The target is a putative DNA-binding, helix-turn-helix domain protein from a viral metagenome.

Target sequence: MSENTRRNDLDIAANIVRLAKDGMRKTHIQFGANLSWSLTVRYLKKMVSGGLLVIESDKQYYATKEGKRWLGYYDRMMAVTPEELVS

Starting nanobody (VHH), numbered sequentially along the chain: QVQLVESGGGLVQAGGSLRLSCAASGFTSGISLMAWYRQAPGKEREWVAAITSYGSTTRYADSVKGRFTISRDNAKNTVYLQMNSLKPEDTAVYYCNVKILRLFRPGESYWGQGTQVTVSA

In silico complex, binder last:
Amino acid sequence: MSENTRRNDLDIAANIVRLAKDGMRKTHIQFGANLSWSLTVRYLKKMVSGGLLVIESDKQYYATKEGKRWLGYYDRMMAVTPEELVS
Amino acid sequence: QVQLVESGGGLVQAGGSLRLSCAASGFTSGISLMAWYRQAPGKEREWVAAITSYGSTTRYADSVKGRFTISRDNAKNTVYLQMNSLKPEDTAVYYCNVKILRLFRPGESYWGQGTQVTVSA
Repeated sequence: MSENTRRNDLDIAANIVRLAKDGMRKTHIQFGANLSWSLTVRYLKKMVSGGLLVIESDKQYYATKEGKRWLGYYDRMMAVTPEELVS
Repeated sequence: QVQLVESGGGLVQAGGSLRLSCAASGFTSGISLMAWYRQAPGKEREWVAAITSYGSTTRYADSVKGRFTISRDNAKNTVYLQMNSLKPEDTAVYYCNVKILRLFRPGESYWGQGTQVTVSA
């Protein structure tokens, strides 16, 4: 399986986690991530179910601690910096 | 399960060249960063070079820039380290490392067994 076929999923998820660090409503995530409504709903459902996001009573999506850790790993891999002292 | 096998090490005189190979198997989905590390006797393992799986982005430790080139053959799932202008201080066991990130999974790291490079004066 070509890794290029799967890279877009991770890029989109990383962008959504970054947008949701301090809370963000679904429509603002859609706009910020440049996604169709159906893709936005699908990603948010997967990401909440997968523990990278949580939705709170204010109807905003928040990055979880696990989501922020995951994003950190993503950012370090994209920087091509396999050993990093900065968290 | 990801497995890594290094080869290509050996004994070479200073100024010479070697090409290391790391054959990877068991990759599934996600993105990967393939890297070379080295460990000289009595020293800590240090990073040498890295290449991302999806792009041509490469990085090198300052001590090897201009002398070493990392490359990848996606058809063979193999990463290479071309080492030119070798110096005695390049003597070490060289290790291949793969870091993998998948959606909804913690990042993973796998190591090969190592291949010895010895550079004589």

All structures and binding effects here are computed rather than measured, and may be mistaken.

## Variant 1: G55R

The predicted binding verdict on G55R is steady, so the starting design remains the incumbent. In CDR2, G55 only grazes target R7, and arginine brings a like charge close to it. Elsewhere, binder K99 gains contact with target L85, while binder L101 loses target L10.

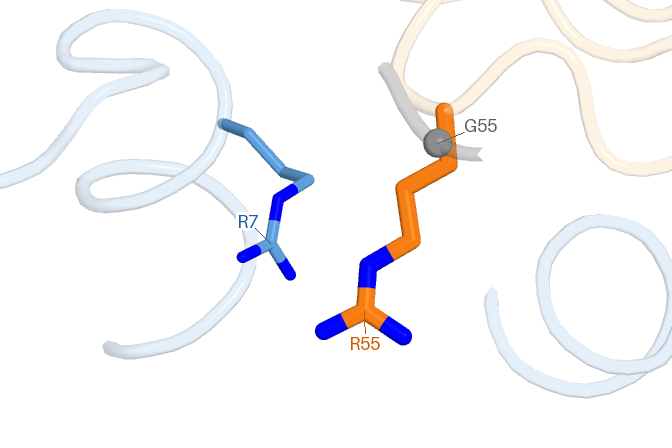
G55R beside target R7, with the old side chain in gray, the new one in orange and the target's residues in blue. Dashes in these pictures mark polar contacts in a single prediction; only those that persist from model to model count as bonds in the text.

## Variant 2: L33F+S53N+F104L

In the L33F+S53N+F104L variant, predicted recognition of the target is poorer than in the incumbent. In CDR1, F33 keeps target V80 and adds P82 and L85, while binder position 53 still has no steady partner. In CDR3, the smaller L104 keeps target K46, G50 and L52 but loses M47. No single mutation can be blamed.

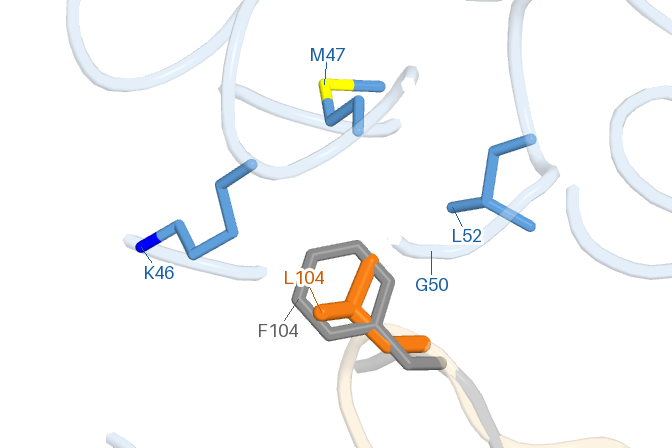
F104L with target K46, M47, G50 and L52.

## Variant 3: Y54S+E108D

For Y54S+E108D, the predicted direction of binding is downward. The CDR2 ring of Y54 rests against target R7, which serine hardly reaches. Binder position 108 keeps its backbone hydrogen bond to target Y73, so the lost ring is the likelier cause.

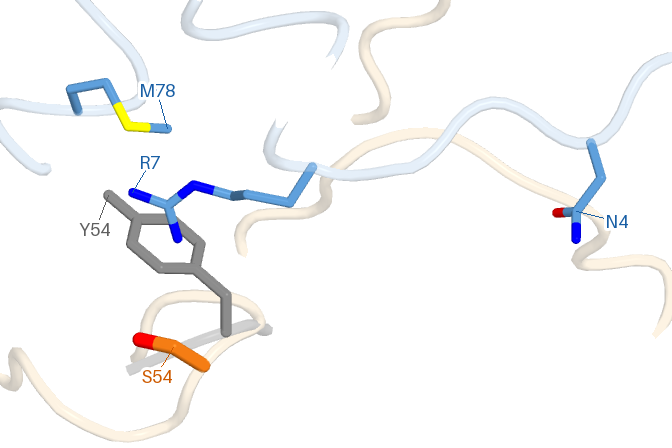
Y54S with target N4, R7 and M78.

## Variant 4: G55R+K99L

G55R+K99L pushes predicted binding upward, and this variant becomes the incumbent. In CDR3, L99 keeps the lysine's contact with target Y73 and adds R76. The pose shifts: binder N97 hydrogen-bonds to target R76 and binder L103 reaches target D9 and L10, while binder I31 and W47 lose contacts. Since G55R alone is neutral, K99L probably drives the gain, perhaps by removing a positive charge near target R76.

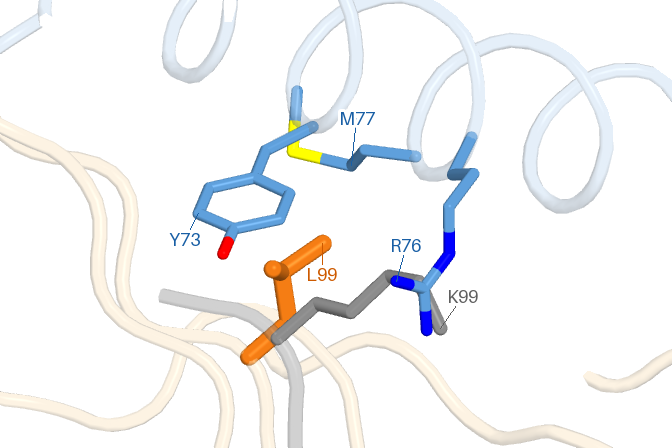
K99L with target Y73, R76 and M77, the old binder laid onto the new pose.

## Variant 5: I31H

Modelling I31H suggests unchanged binding, and the incumbent stays. I31 in CDR1 now has no steady partner, whereas histidine touches target L10 and M77. The hydrogen bond from binder N97 to target R76 disappears, which may offset the added packing.

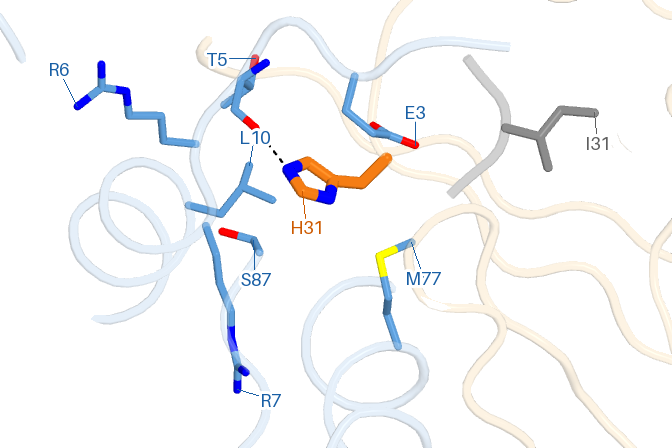
I31H with target R7, L10 and M77, the old binder laid onto the new pose.

## Variant 6: S32T+T52E+S109D

S32T+T52E+S109D is predicted to leave the binder holding the target more tightly, and all three mutations carry forward. In CDR3, D109 keeps the serine's contact with target Y73 and adds a salt bridge to target R76. T32, like serine, only brushes target M77, and E52 trades packing on target V80 for glancing contact with M77 and T81. Binder Y54 gains a hydrogen bond to the backbone of target L10. The salt bridge is a plausible cause, but it is not isolated.

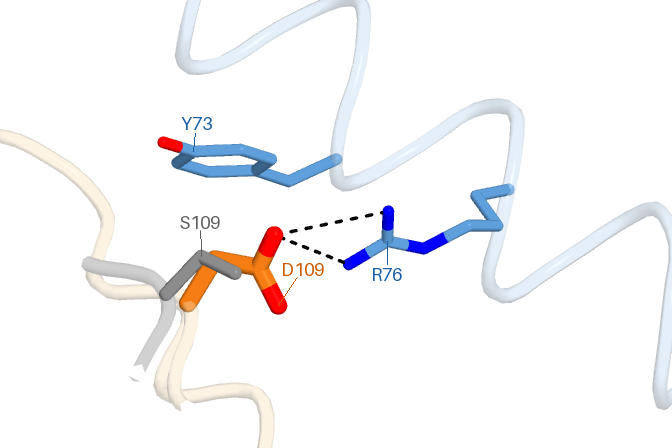
S109D with target Y73 and R76.

## Variant 7: Y54V+R55M

The verdict on Y54V+R55M is that predicted binding worsens. In the incumbent, Y54 lies against target N8, L10, D11 and M77, hydrogen-bonding to L10 and D11. Binder R55 forms a salt bridge with target D11 and touches M78. V54 reaches only target E3, and M55 has no steady partner. Neither nonpolar side chain can replace the polar contacts, which probably explains the drop.

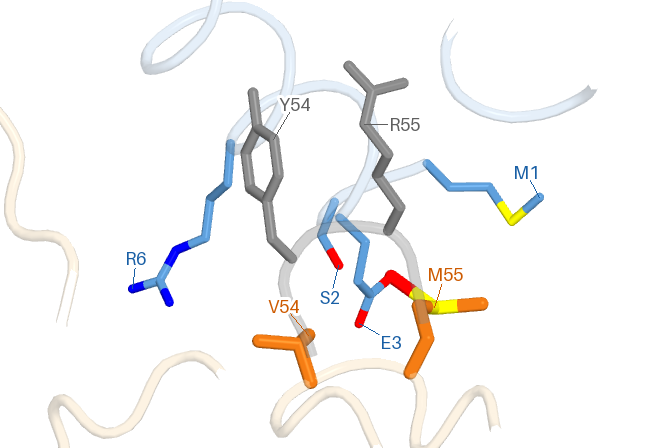
Y54V+R55M with target M1, S2, E3 and R6, the old binder laid onto the new pose.

## Variant 8: F104Q

In the F104Q variant, predicted recognition improves, making it the new incumbent. F104 sits against target Y43, K46 and M47, while glutamine only skims K46, S49 and G50. Its neighbors adjust: binder L103 leaves target L10 and gains A13 and Y43, and binder L101 picks up target L10. Removing the ring may let these leucines settle better against the helices.

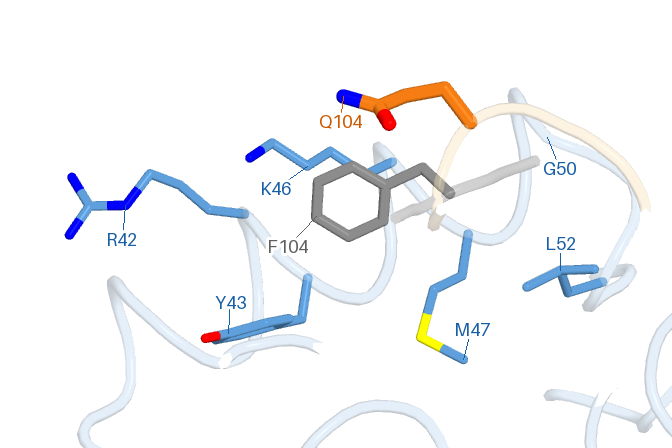
F104Q with target Y43, K46, M47 and G50.

## Variant 9: T32Y+E52N+D109S

For T32Y+E52N+D109S, the predicted direction is steeply downward. S109 still touches target Y73 but loses the salt bridge to target R76. N52 exchanges contact with target T81 for a hydrogen bond to the backbone of target M77, which Y32 only grazes. Binder L103 also loses target K46 and M47. Both the missing charge pair and this lost packing may contribute.

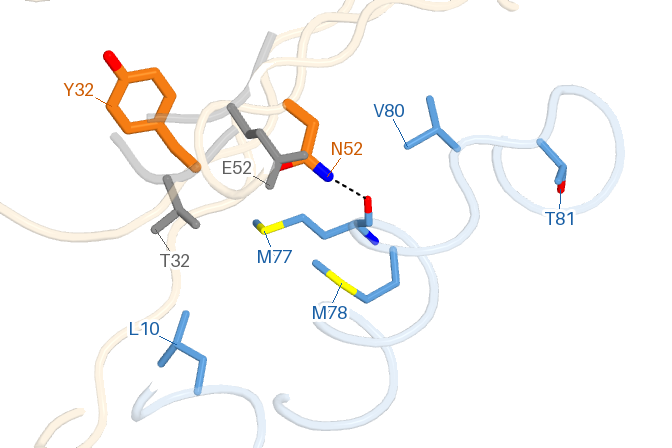
E52N and T32Y with target L10, M77, V80 and T81.

## Variant 10: L99F

Put simply, L99F pushes predicted binding far downward. Leucine contacts target Y73 and M77, while phenylalanine keeps only Y73. Binder E52 and R59 both lose target T81, suggesting that the ring is too bulky here and disturbs the fit of CDR2.

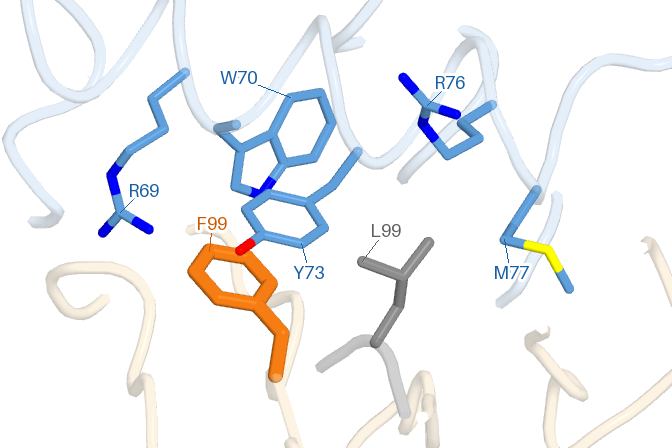
L99F with target W70, Y73, R76 and M77.

## Variant 11: E52G

Modelling E52G suggests no change in binding, so E52 stays. Glutamate rests on target T81, while glycine makes no lasting contact. This side chain therefore seems dispensable, which points toward the other mutations as the source of the gain in variant 6.

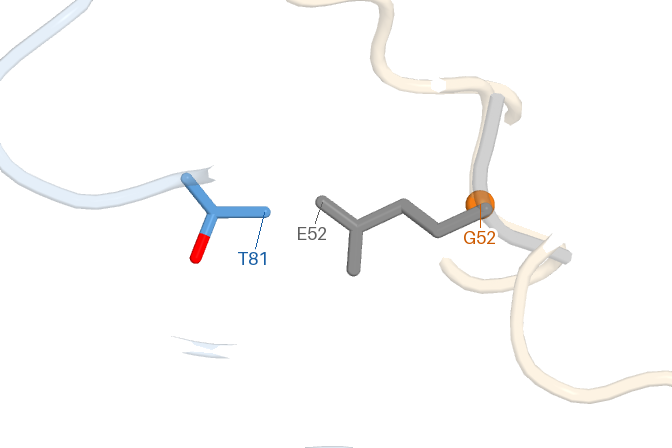
E52G with target T81.

## Variant 12: T32I+Q104F

T32I+Q104F is expected to leave the binder holding the target far less tightly. I32 loses the threonine's faint contacts with target L10 and M77. F104 returns to target Y43, K46 and M47, and binder L103 loses target A13 and Y43. This fits the idea that the ring competes with the leucine, though T32I may share the blame.

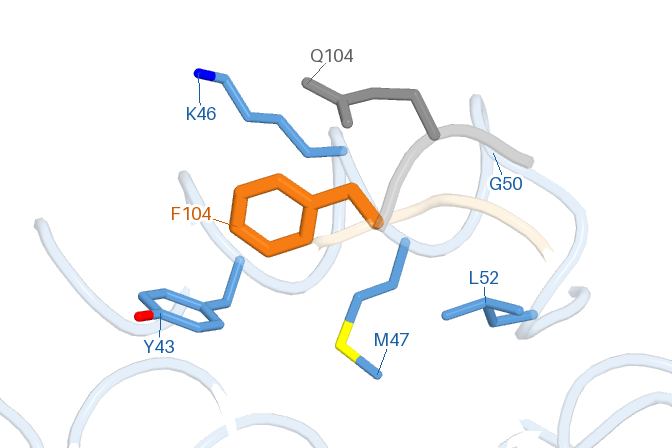
Q104F with target Y43, K46, M47, G50 and L52.

## Variant 13: R55E+R59L+P106M

The verdict on R55E+R59L+P106M is much worse predicted binding. E55 loses a light touch on target M78, L59 keeps target T81 and adds P82, and M106 contacts target E66 as proline does. Binder L103 loses target M47. These small changes do not explain so large a drop, although E55 might be repelled by target D11, an earlier partner of binder R55.

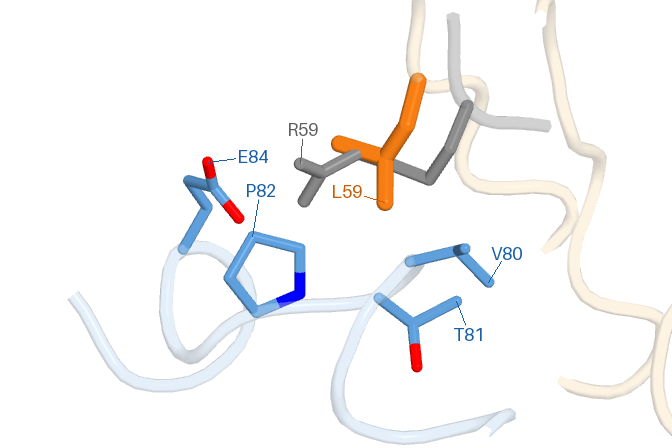
R59L with target V80, T81, P82 and E84.

## Variant 14: L101I+R105W+D109M

In the L101I+R105W+D109M variant, predicted recognition is far poorer than in the incumbent. L101 nestles among target L10, W70, Y73, Y74 and M77, and isoleucine, which branches nearer the backbone, loses Y74. M109 touches target Y73 and R76 but cannot form the salt bridge. Binder position 105 stays marginal with either side chain, so the other two mutations are the likelier causes.

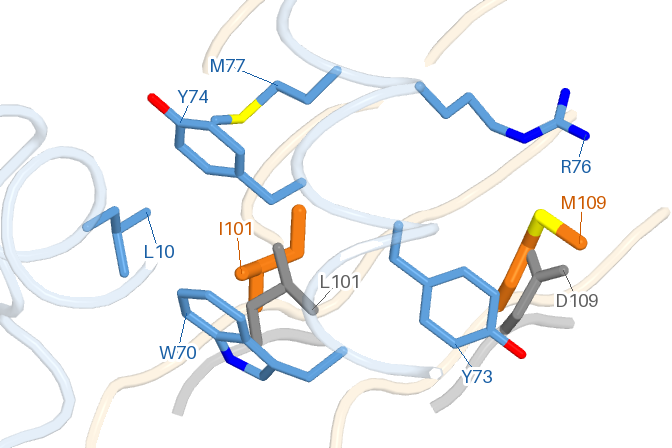
L101I and D109M with target L10, W70, Y73, Y74, R76 and M77.

## Variant 15: L99K+L101K+D109N

For L99K+L101K+D109N, predicted binding heads sharply downward. The variant cannot be placed reliably on the target, so its contacts are unknown. It puts lysines where two leucines cover the hydrophobic surface around target Y73 and M77, and removes the charge paired with target R76. Burying unpaired charges is likely to be costly.

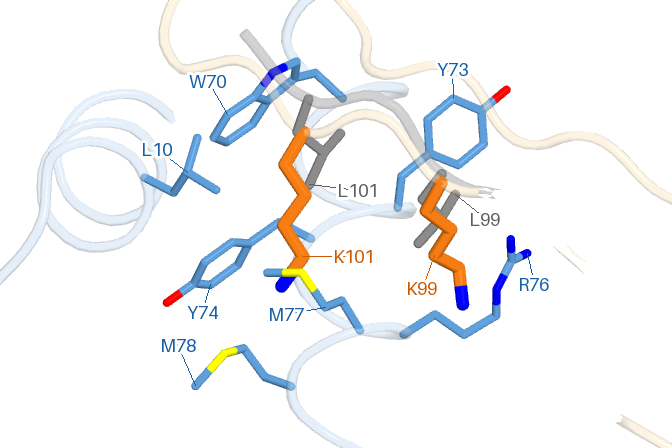
L101K and L99K with target W70, Y73, R76 and M77, the variant laid onto the incumbent's pose.

## Variant 16: R59S+L103D+Q104R

R59S+L103D+Q104R drives predicted binding far downward, and no dependable pose emerges. In the incumbent, R59 touches target T81, L103 lies against target D9, A13, Y43, K46 and M47, and binder Q104 skims the surface. Aspartate would plausibly sacrifice hydrophobic packing and repel target D9, while the new arginine could repel target K46.

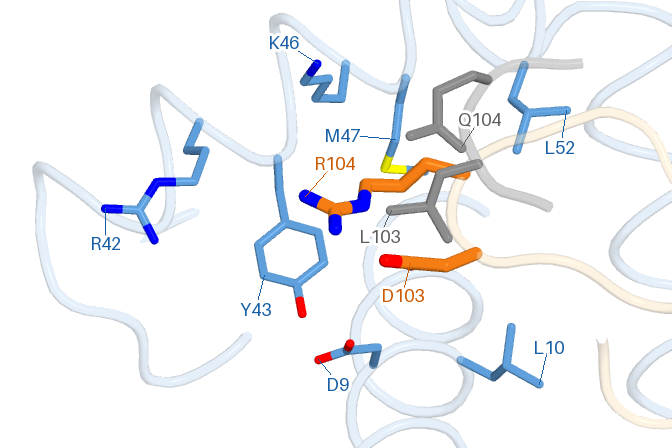
L103D and Q104R with target D9, R42, Y43, K46 and M47.

## Variant 17: L99V+L103Y+D109H

Modelling L99V+L103Y+D109H suggests much poorer binding. The shorter V99 keeps target Y73 but loses M77. H109 also keeps target Y73, but lacks the salt bridge to R76. Y103 has the same partners as leucine, and binder R59 loses target T81. The contacts cast suspicion on L99V and D109H.

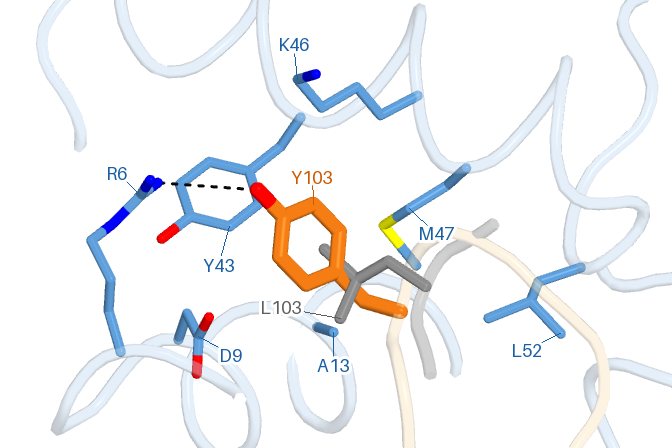
L103Y with target R6, D9, A13, Y43, K46 and M47.

## Variant 18: L103Y

L103Y alone is predicted to leave the binder holding the target about as tightly, and the incumbent stays. Like leucine, tyrosine contacts target D9, A13, Y43, K46 and M47. The site evidently accepts a ring, which supports attributing the drop in variant 17 to L99V, D109H or both.

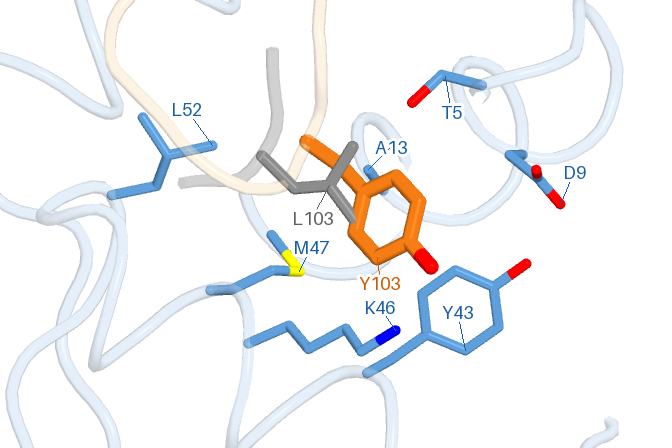
L103Y with target T5, D9, A13, Y43, K46 and M47.

## The final design and what the target wants

The best design is variant 8, which carries S32T+T52E+G55R+K99L+F104Q+S109D. It is predicted to bind far better than the start, with a confidently modelled interface.

Final sequence: QVQLVESGGGLVQAGGSLRLSCAASGFTSGITLMAWYRQAPGKEREWVAAIESYRSTTRYADSVKGRFTISRDNAKNTVYLQMNSLKPEDTAVYYCNVLILRLQRPGEDYWGQGTQVTVSA

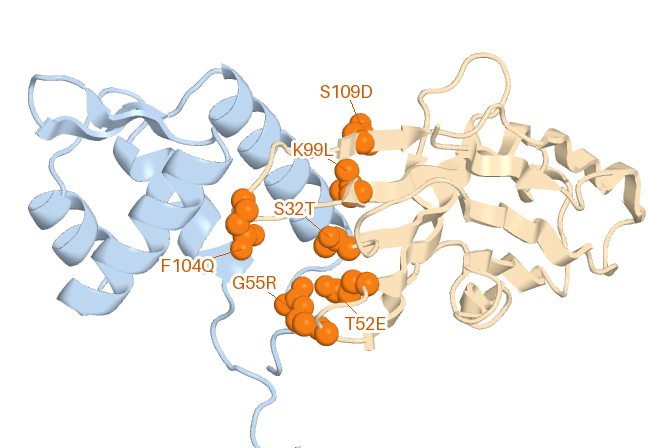
The whole final complex, with the target in pale blue, the binder in pale orange and the side chains that differ from the start as orange spheres.

The predictions favor a hydrophobic CDR3 laid against the target's helices. Leucine suits binder position 99, over target Y73 and M77, and binder position 101, among target L10, W70, Y73, Y74 and M77. Binder position 103 takes leucine or tyrosine against target A13, Y43 and M47, and the neighboring position 104 does better with glutamine than phenylalanine. Aspartate at binder position 109 pairs with target R76. Every variant that removes it fares far worse, though always alongside other mutations.

Outside CDR3, the predictions favor keeping binder Y54 against target N8 and L10 and, less certainly, binder T32, R55 and R59. Binder position 31 tolerates histidine, and position 52 tolerates glycine. Single mutations argue against phenylalanine at binder positions 99 and 104. Combined mutations also warn against charges at 99, 101 or 103, beta-branched side chains at 99 or 101, and small side chains at 54.